The starting design is a 70-residue minibinder against UDP-glucose 4-epimerase from Actinomycetes.

Target: MTTVRVRQCAAAVIGATGFIGSRLVAELTSSGHPVARFNQAHPPVVGGRAAPGLCDAEIVLFLAARLSPALAERHPEQIAAERKLLIDVLEVLRRSGRSPVFVLASSGGTVYSPDVWPPYAESALTRPTSAYGRAKLRLERELLDHAAHVRPVILRLSNVYGPGQRPAHGYGVLSHWLDAAARRQPIRVFGDPDVVRDYVHVDDVAGILTTLHRRTADTGLDGIPAVLNVGSGAPTSLNDLLGIVSTVVDRRIEVVREGGRQFDRRGNWLDSSLAHATLGWKAQIGLTDGVRECWRHLLDERAGR

Starting design: MKVTYDPDDKSQYFYFKDDEGRNIEAEVDNESGGIVVFRLDDDGKKPHLIEDDDEVEKNLDLLSKLLDEQ

Here is the predicted structure of the unmutated complex.
């Protein structure tokens, strides 16, 4: 047996048990890389001191899972807690004298000004109108203020979807609709069905994270911009999404359109061409195939209940 | 069931009681398009995210039933 050995690159994942983080951890550990895993039960900083593995990391990935749009609006203490966590991590790294790559998960769905026409490029004006968007932009600025001590990479994610999203988090309309279909409940469509969003599969998001990890190990990130959009680049309306769900779900579905406010929205989708030009990254998983995977996973999960 | 719309966050809210008489707030979140379910304090002021998937599913089913009854 001939084994190809690769250079190990130590990683620290903050949010290691979350939706994105668990997929990243699985990939890195299956490839033999050291991974320090942090979550609420295993914080990266305790009493002002780095937990084991944090300061040894060549790349730190801040993928905190608990700040959602609804939670940010309703629980400002969670915003403060996430910011404090970021600051504490950056300060222990500064004191260590280490200069890792530092990856922050931000939101391309919420940071850009609604006065700018999509698709949003990274150069577009940022002017968030929600507590979530303001919180994410503040984290971006906090990280950039530490650029002398870490190598910042800010990933502005579109609406991330994939198998294993939980209904308790309200993680997007797709998960909600599939859960309803699995429970044999009507799919309820709220608001303007022509509203457009950008849906990127979680494995495509894990793909840019593993690309950044590999580049850190090999050539470094010279020439890579500090801010990158991470989205499919495909505008998808709720009507388009419903059509995909109806094709994938092979049982009878009742659809109920609920009354709601019409939005004067242009939609929100991302131009990810900069990630493609600089990292060779683009979303690979088509929405129909991704939705089919989500449906199969959900059915398997419910059968094990 | 009380239904409101917040023009600042552009989200729609539903207020109802669960089977145990607890105050429930369901939000159709404008950013994600999903529904998030909170349990309110006894005085109705502070929402707490419901983290138990079975409890969320029960409240989503109840919301669906109440919507059919309007």
């Amino acid at each position: 047996m001939t084994t190809v050995r690769v250079r190990q690159c130590a990683a620290a994942v903050i949010g290691a048990t979350g939706f994105i983080g668990s997929r990243l951890v699985a990939e890195l550990t299956s490839s033999g890389h050291p991974v320090a895993r942090f979550n609420q039960a295993h914080p990266p900083v305790v009493g002002g001191r780095a937990a084991p593995g944090l300061c040894d990391a060549e790349i730190v990935l801040f993928l905190a899972a608990r700040l959602s749009p609804a939670l940010a609006e309703r629980h400002p203490e969670q915003i403060a807690a996430e910011r404090k966590l970021l600051i504490d991590v950056l300060e222990v790294l500064r004191r260590s004298g280490r200069s890792p790559v530092f990856v922050l998960a931000s939101s391309g769905g919420t940071v850009y000004s609604p006065d700018v026409w999509p698709p949003y490029a990274e150069s577009a004006l940022t002017r968030p109108t929600s507590a979530y968007g303001r919180a994410k932009l503040r984290l971006e600025r906090e990280l950039l203020d530490h650029a002398a001590h870490v190598r910042p990479v800010i990933l502005r994610l579109s609406n991330v979807y994939g198998p294993g999203q939980r209904p308790a988090h309200g993680y997007g309309v797709l998960s909600h609709w599939l859960d309803a279909a699995a429970r044999r409940q009507p799919i309820r469509v709220f608001g303007d069905p022509d509203v457009v969003r950008d849906y990127v599969h979680v494995d495509d998001v894990a793909g840019i994270l593993t690309t950044l990890h590999r580049r850190t190990a090999d050539t470094g990130l010279d020439g890579i911009p500090a801010v990158l959009n991470v989205g499919s680049g495909a505008p998808t309306s709720l009507n388009d999404l419903l059509g995909i769900v109806s094709t994938v779900v092979d049982r009878r579905i009742e659809v109920v359109r609920e009354g709601g406010r019409q939005f004067d929205r242009r939609g929100n989708w991302l131009d990810s061409s900069l990630a493609h030009a600089t990292l060779g990254w683009k979303a690979q998983i088509g929405l129909t195939d991704g939705v089919r995977e989500c449906w199969r996973h959900l059915l398997d999960e419910r059968a094990g209940r | 069931m009380k239904v409101t719309y917040d023009p600042d966050d552009k989200s729609q809210y539903f207020y109802f009681k669960d089977d145990e008489g607890r105050n429930i707030e369901a939000e159709v979140d404008n950013e994600s398009g999903g529904i998030v379910v909170f349990r309110l304090d006894d005085d109705g002021k502070k929402p707490h995210l419901i983290e138990d998937d079975d409890e969320v599913e029960k409240n989503l089913d109840l919301l669906s039933k109440l919507l059919d009854e309007q």

The binder's strands rest against target Pro69, Ala70, Arg74 and Phe190, while its helix pairs acidic side chains with target Arg166, Arg183 and Arg188. All structures and outcomes here are computed; nothing is measured.

## Glu27Val

Binder Glu27 touches target Ala70. If the starting design acquires Glu27Val, which way does binding move?

Prediction: Upward, most likely, and the substitution is kept. Val27 makes no stable contact, so the benefit may come from valine's preference for strands.

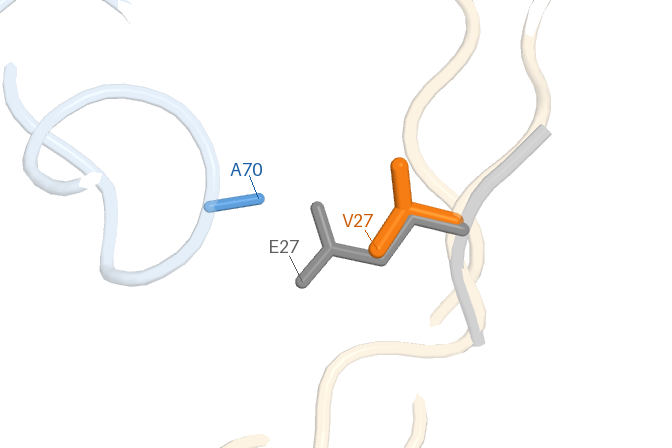
Glu27Val, with the old side chain gray, the new one orange and target Ala70 blue. Here and below, any dashes link polar atoms that lie close in one sampled model; some don't hold up in repeat predictions, and the text doesn't count them.

## Ser32Thr/Gly33Gln/Gly34Thr

These residues, leading into strand 4, only graze target Val173 and its surroundings. Should Ser32Thr/Gly33Gln/Gly34Thr bind worse than the best design so far?

Prediction: No, it should bind better, and all three carry forward. Gln33 pairs backbones with target Val173 and reaches Leu238, while the threonines meet target Pro69, Asn159 and Tyr171. Together they probably fill underused space.

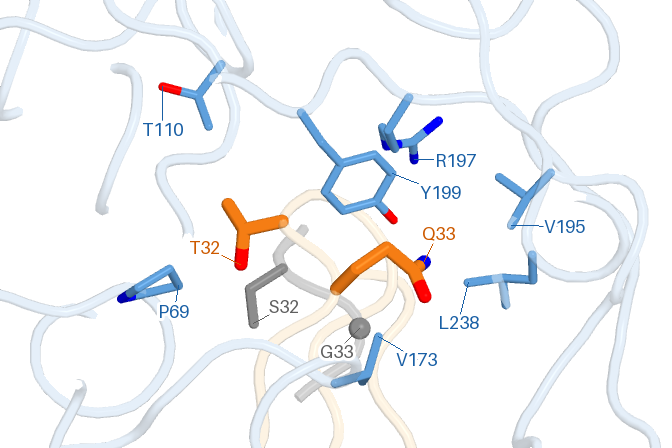
Gly33Gln and Ser32Thr near target Pro69, Val173 and Leu238.

## Phe14Tyr/Ile50Ala/Glu57Arg

Phe14 touches target Phe190, Ile50 skims target Ala168, and helix residue Glu57 lies near like-charged target Asp179. Does Phe14Tyr/Ile50Ala/Glu57Arg strengthen or weaken binding?

Prediction: Neither, so it is set aside. Arg57 forms a salt bridge with target Asp179 but approaches target Arg183, perhaps trading one repulsion for another.

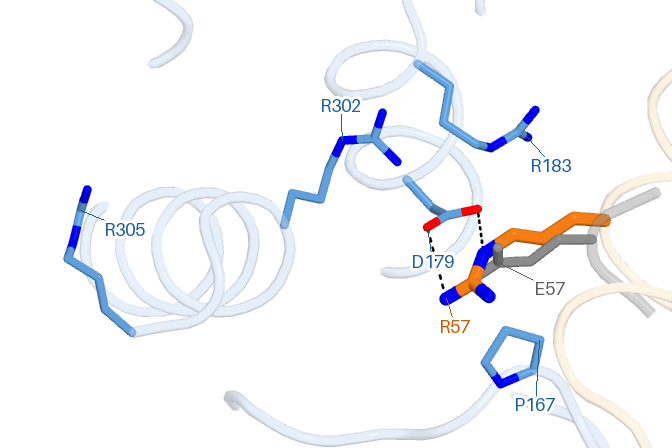
Glu57Arg near target Asp179 and Arg183.

## Gln33Asp/Ile35Val/Ser64Glu

Gln33 contacts target Val173 and Leu238, Ile35 target Tyr171 and His176, and Ser64 target Arg188. Does Gln33Asp/Ile35Val/Ser64Glu deserve priority?

Prediction: No; expected binding falls sharply. Asp33 gains a salt bridge to target Arg197, but strand 4 loses side-chain packing and Glu64 lacks serine's hydrogen bonds. These losses plausibly outweigh the new pair.

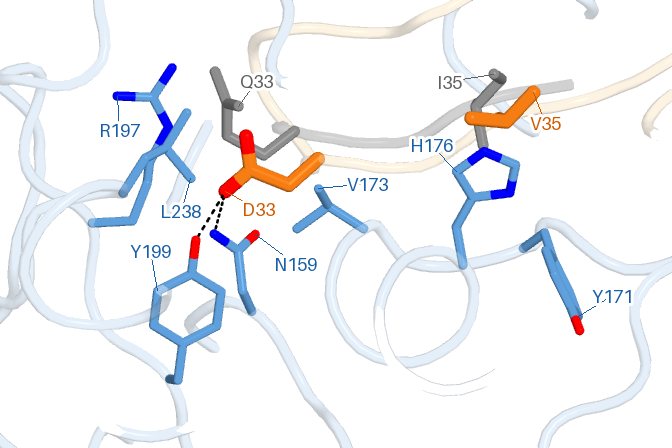
Gln33Asp and Ile35Val near target Tyr171, His176 and Arg197.

## Lys10Glu/Asn30Ser/Ser64Asn

Lys10 and Asn30 lean on target Phe263, and Ser64 hydrogen-bonds from the helix to target Arg188. Judge Lys10Glu/Asn30Ser/Ser64Asn: does binding drop?

Prediction: Yes, modelled binding drops, and the variant is discarded. Ser30 loses target Phe263 while the other contacts persist, which leaves the decline only partly explained.

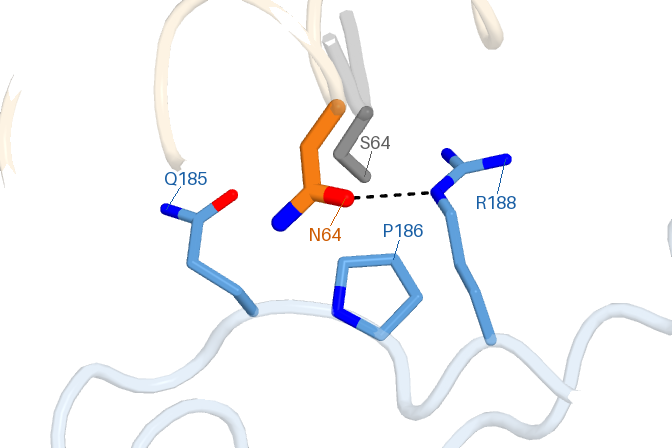
Ser64Asn beside target Arg188.

## Tyr5Arg/His48Arg/Glu57Asp

Tyr5 rests on target Arg261, His48 grazes target His75, and Glu57 touches target Arg183. Could Tyr5Arg/His48Arg/Glu57Asp weaken the interaction?

Prediction: Unlikely; it should stay similar, and nothing is adopted. Arg5 bonds to the target Gly259 backbone, and Asp57 to target Tyr171 and Arg183. Such polar contacts may merely repay the cost of shedding water.

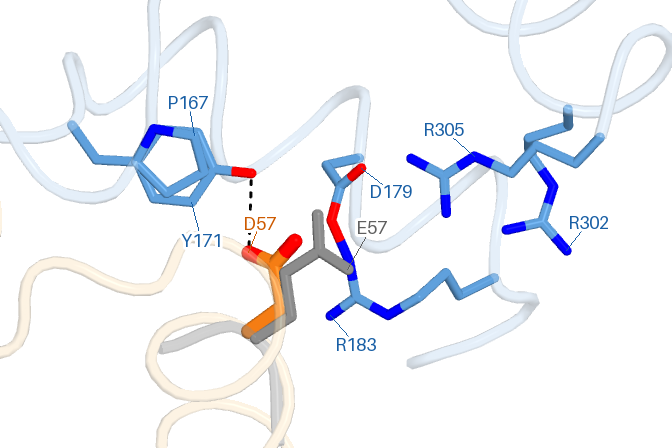
Glu57Asp near target Tyr171, Asp179 and Arg183.

## Asp29Asn/Glu31Asp/Glu57Ile

Asp29 touches target Pro69, loop residue Glu31 hydrogen-bonds to target Ser130, and Glu57 remains near target Asp179. Where would Asp29Asn/Glu31Asp/Glu57Ile move binding?

Prediction: Most likely upward; this becomes the best design so far. Asn29 keeps its contact, Asp31 pairs with target Arg197, and Ile57 settles against target Pro167 and Tyr171. Nonpolar packing on those rings may help, though this variant isolates no substitution.

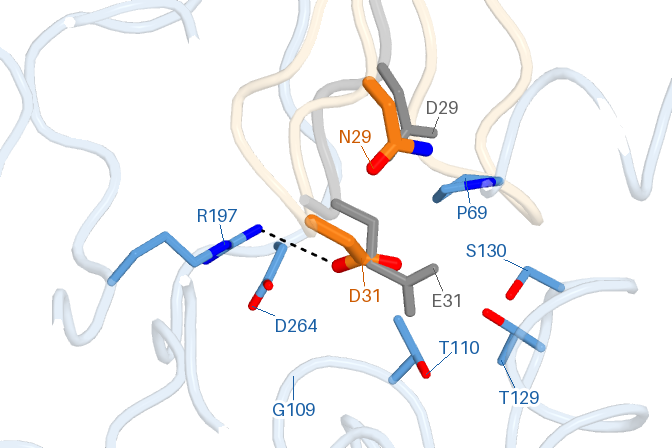
Glu31Asp and Asp29Asn near target Pro69, Ser130 and Arg197.

## Thr34Ile/Phe38Tyr/Leu49Ser

Thr34 meets target Gly170 and Tyr171, Phe38 covers target Ala70, Leu71 and Arg74, and Leu49 brushes target Leu71. Should Thr34Ile/Phe38Tyr/Leu49Ser bind worse?

Prediction: Yes, it should bind far worse, and is rejected. Ile34 keeps its partners, Tyr38 trades target Leu71 and Arg74 for a hydrogen bond to target Ser68, and Ser49 loses contact. Added hydroxyls may suit this partly nonpolar patch poorly.

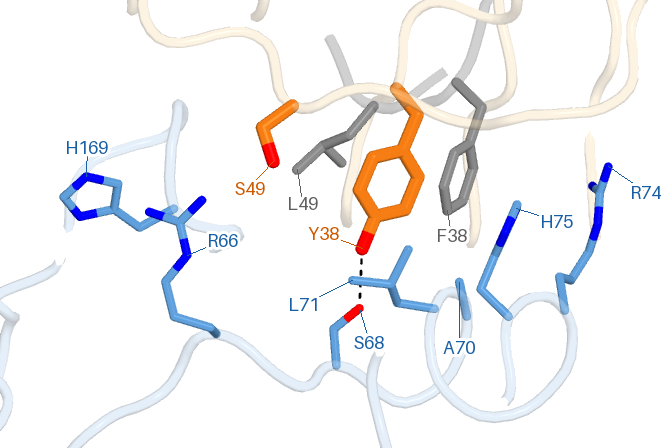
Phe38Tyr and Leu49Ser near target Ser68, Ala70 and Leu71.

## Glu25Ile/Leu40Ala/Pro47Asp

Target Arg74 forms a salt bridge with binder Glu25, touches binder Pro47 and skims binder Leu40. Is Glu25Ile/Leu40Ala/Pro47Asp expected to strengthen or weaken binding?

Prediction: Neither, and it is not retained. Ile25 gives up the salt bridge while Asp47 forms one with the same arginine, possibly compensating.

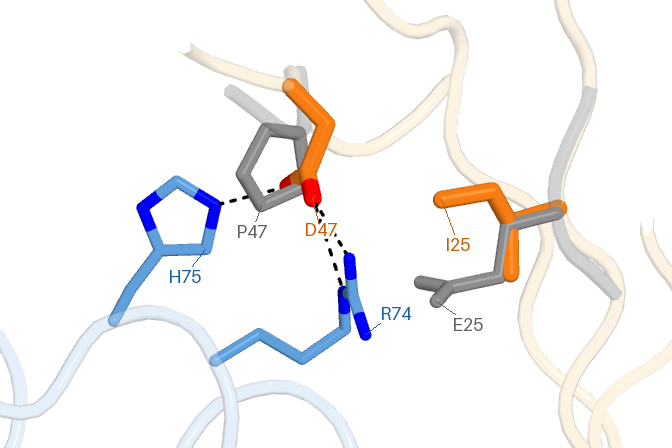
Pro47Asp and Glu25Ile beside target Arg74 and His75.

## Asp8Gln/Asp9Ser/Leu40Ile

Loop residue Asp8 bonds through its backbone to target Thr129, Asp9 adjoins target Glu73, and Leu40 grazes target Arg74. Is Asp8Gln/Asp9Ser/Leu40Ile worth prioritizing?

Prediction: Not particularly; computed binding is about unchanged. Gln8 keeps the bond, and Ser9 removes a like-charge pairing that apparently costs little.

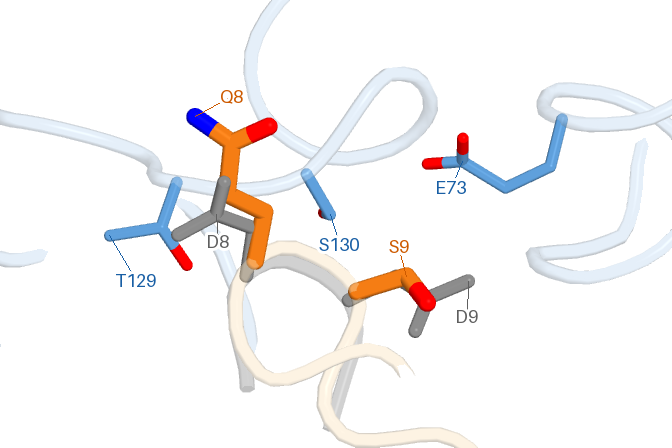
Asp9Ser and Asp8Gln near target Glu73 and Thr129.

## Glu25Phe/Ile35Tyr/His48Asp

Glu25 pairs with target Arg74, Ile35 nestles against target Val173 and His176, and His48 brushes target His75. Does binding drop with Glu25Phe/Ile35Tyr/His48Asp?

Prediction: Yes, it should drop steeply, so none is kept. Phe25 loses the salt bridge, Asp48 makes no lasting contact, and Tyr35 extends to target Phe190. Tyrosine may be too bulky here, but the contacts do not settle the cause.

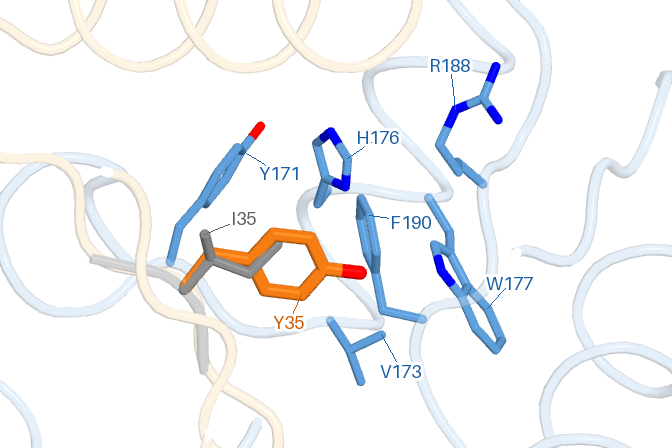
Ile35Tyr among target Val173, His176 and Phe190.

## Asp31Glu

Binder Asp31 pairs with target Arg197 but lies near like-charged target Asp264. Could the reversal Asp31Glu weaken the interaction?

Prediction: Unlikely; it should stay similar, and Asp31 remains. Glu31 exchanges the salt bridge for a hydrogen bond to target Ser130. The earlier gain therefore probably owes more to Asn29, Ile57 or both.

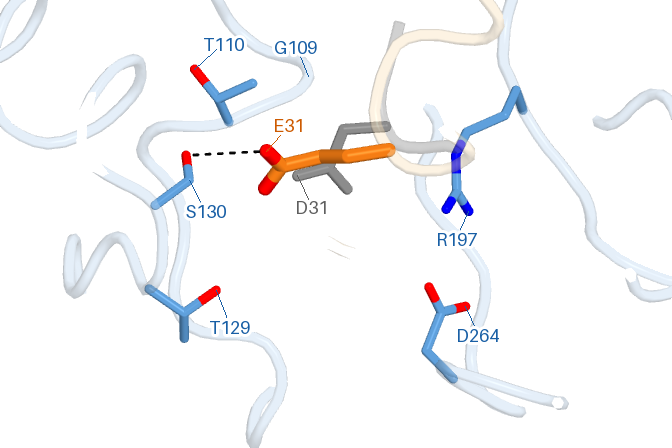
Asp31Glu near target Ser130, Arg197 and Asp264.

## Leu67Met

Near the helix end, Leu67 lies against target Arg188, Phe190 and Glu258. Which way would Leu67Met move binding?

Prediction: Probably nowhere, so leucine stays. Methionine touches the same residues, suggesting that either nonpolar side chain serves.

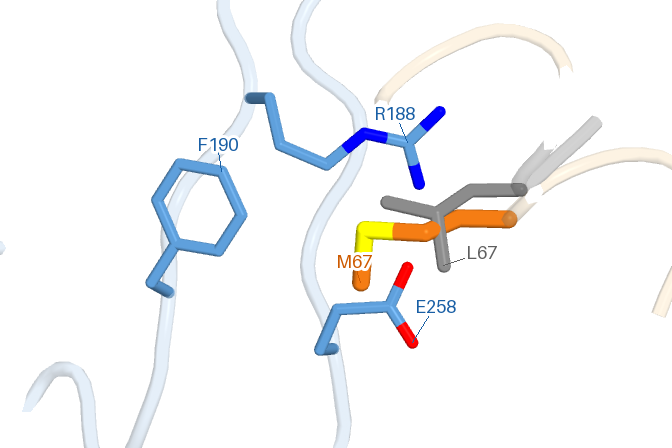
Leu67Met beside target Arg188, Phe190 and Glu258.

## Glu25Asp/Glu51Arg/Asp53Asn

Glu25 pairs with target Arg74, while the Glu51 backbone and Asp53 side chain engage target Arg166. Should Glu25Asp/Glu51Arg/Asp53Asn bind worse than the best design so far?

Prediction: Yes, it should bind worse, and is dropped. Asp25 preserves its salt bridge, but Arg51 and Asn53 lose hold of target Arg166, which probably prefers acidic neighbors.

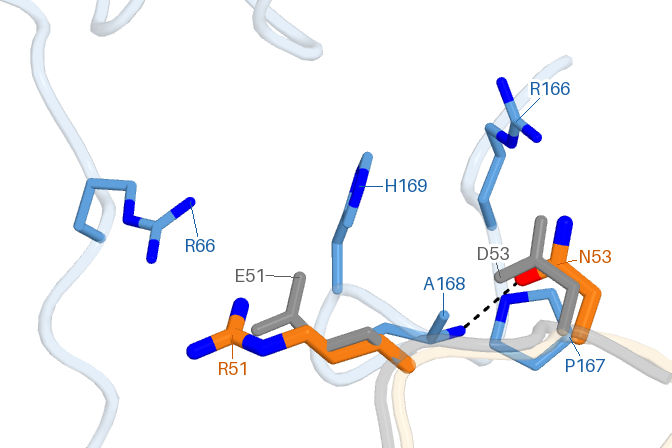
Asp53Asn and Glu51Arg near target Arg166, Pro167 and Ala168.

## Phe38Met

On strand 4, Phe38 covers target Ala70, Leu71 and Arg74. Does Phe38Met strengthen or weaken binding?

Prediction: Neither; modelled binding holds steady, and phenylalanine stays. Met38 only skims those residues, so reduced packing here is unlikely to explain the earlier fall with Thr34Ile/Phe38Tyr/Leu49Ser.

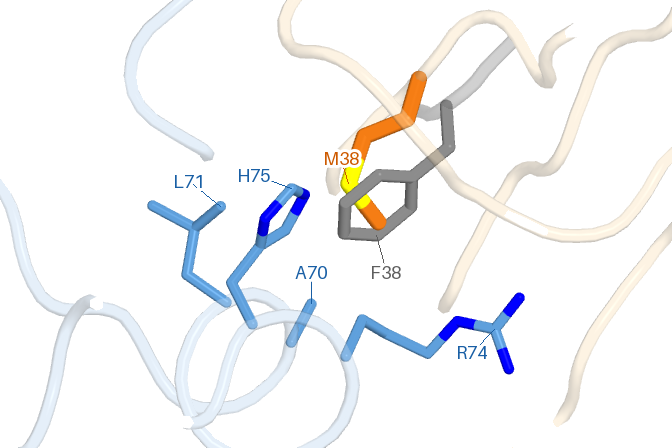
Phe38Met near target Ala70, Leu71 and Arg74.

## What does this target want?

The best design overall carries Glu27Val/Asp29Asn/Glu31Asp/Ser32Thr/Gly33Gln/Gly34Thr/Glu57Ile. It is predicted to bind far better than the start, with a confidently modelled interface.

Final design: MKVTYDPDDKSQYFYFKDDEGRNIEAVVNNDTQTIVVFRLDDDGKKPHLIEDDDEVIKNLDLLSKLLDEQ

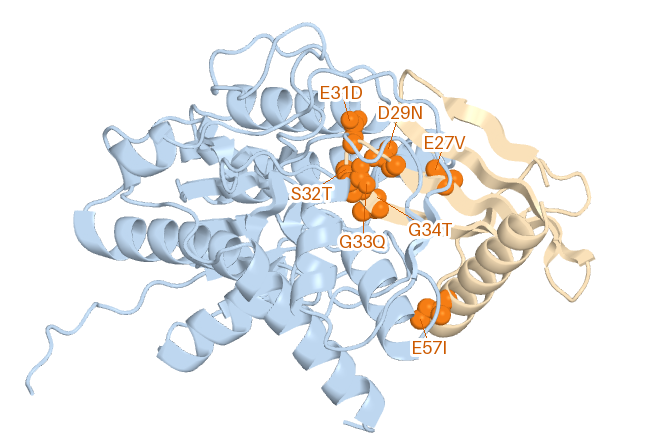
The final complex, with the target pale blue, the binder pale orange and the substituted side chains as orange spheres.

The predictions favor threonine, glutamine, threonine and isoleucine at binder positions 32 to 35, combining backbone pairing and side-chain packing along target Tyr171 and Val173. They also favor valine at 27, the only gain isolated to one substitution. On the helix, they point to an acid at 53 facing target Arg166, a nonpolar residue at 57 against target Pro167 and Tyr171, and serine at 64 beside target Arg188. Either acid serves at 31, and methionine is tolerated at 38 and 67.

Changes to avoid, each seen only in combinations predicted to bind worse, include resizing Ile35, replacing Ser64, adding hydroxyls at 38 and 49, and removing the acids near target Arg166.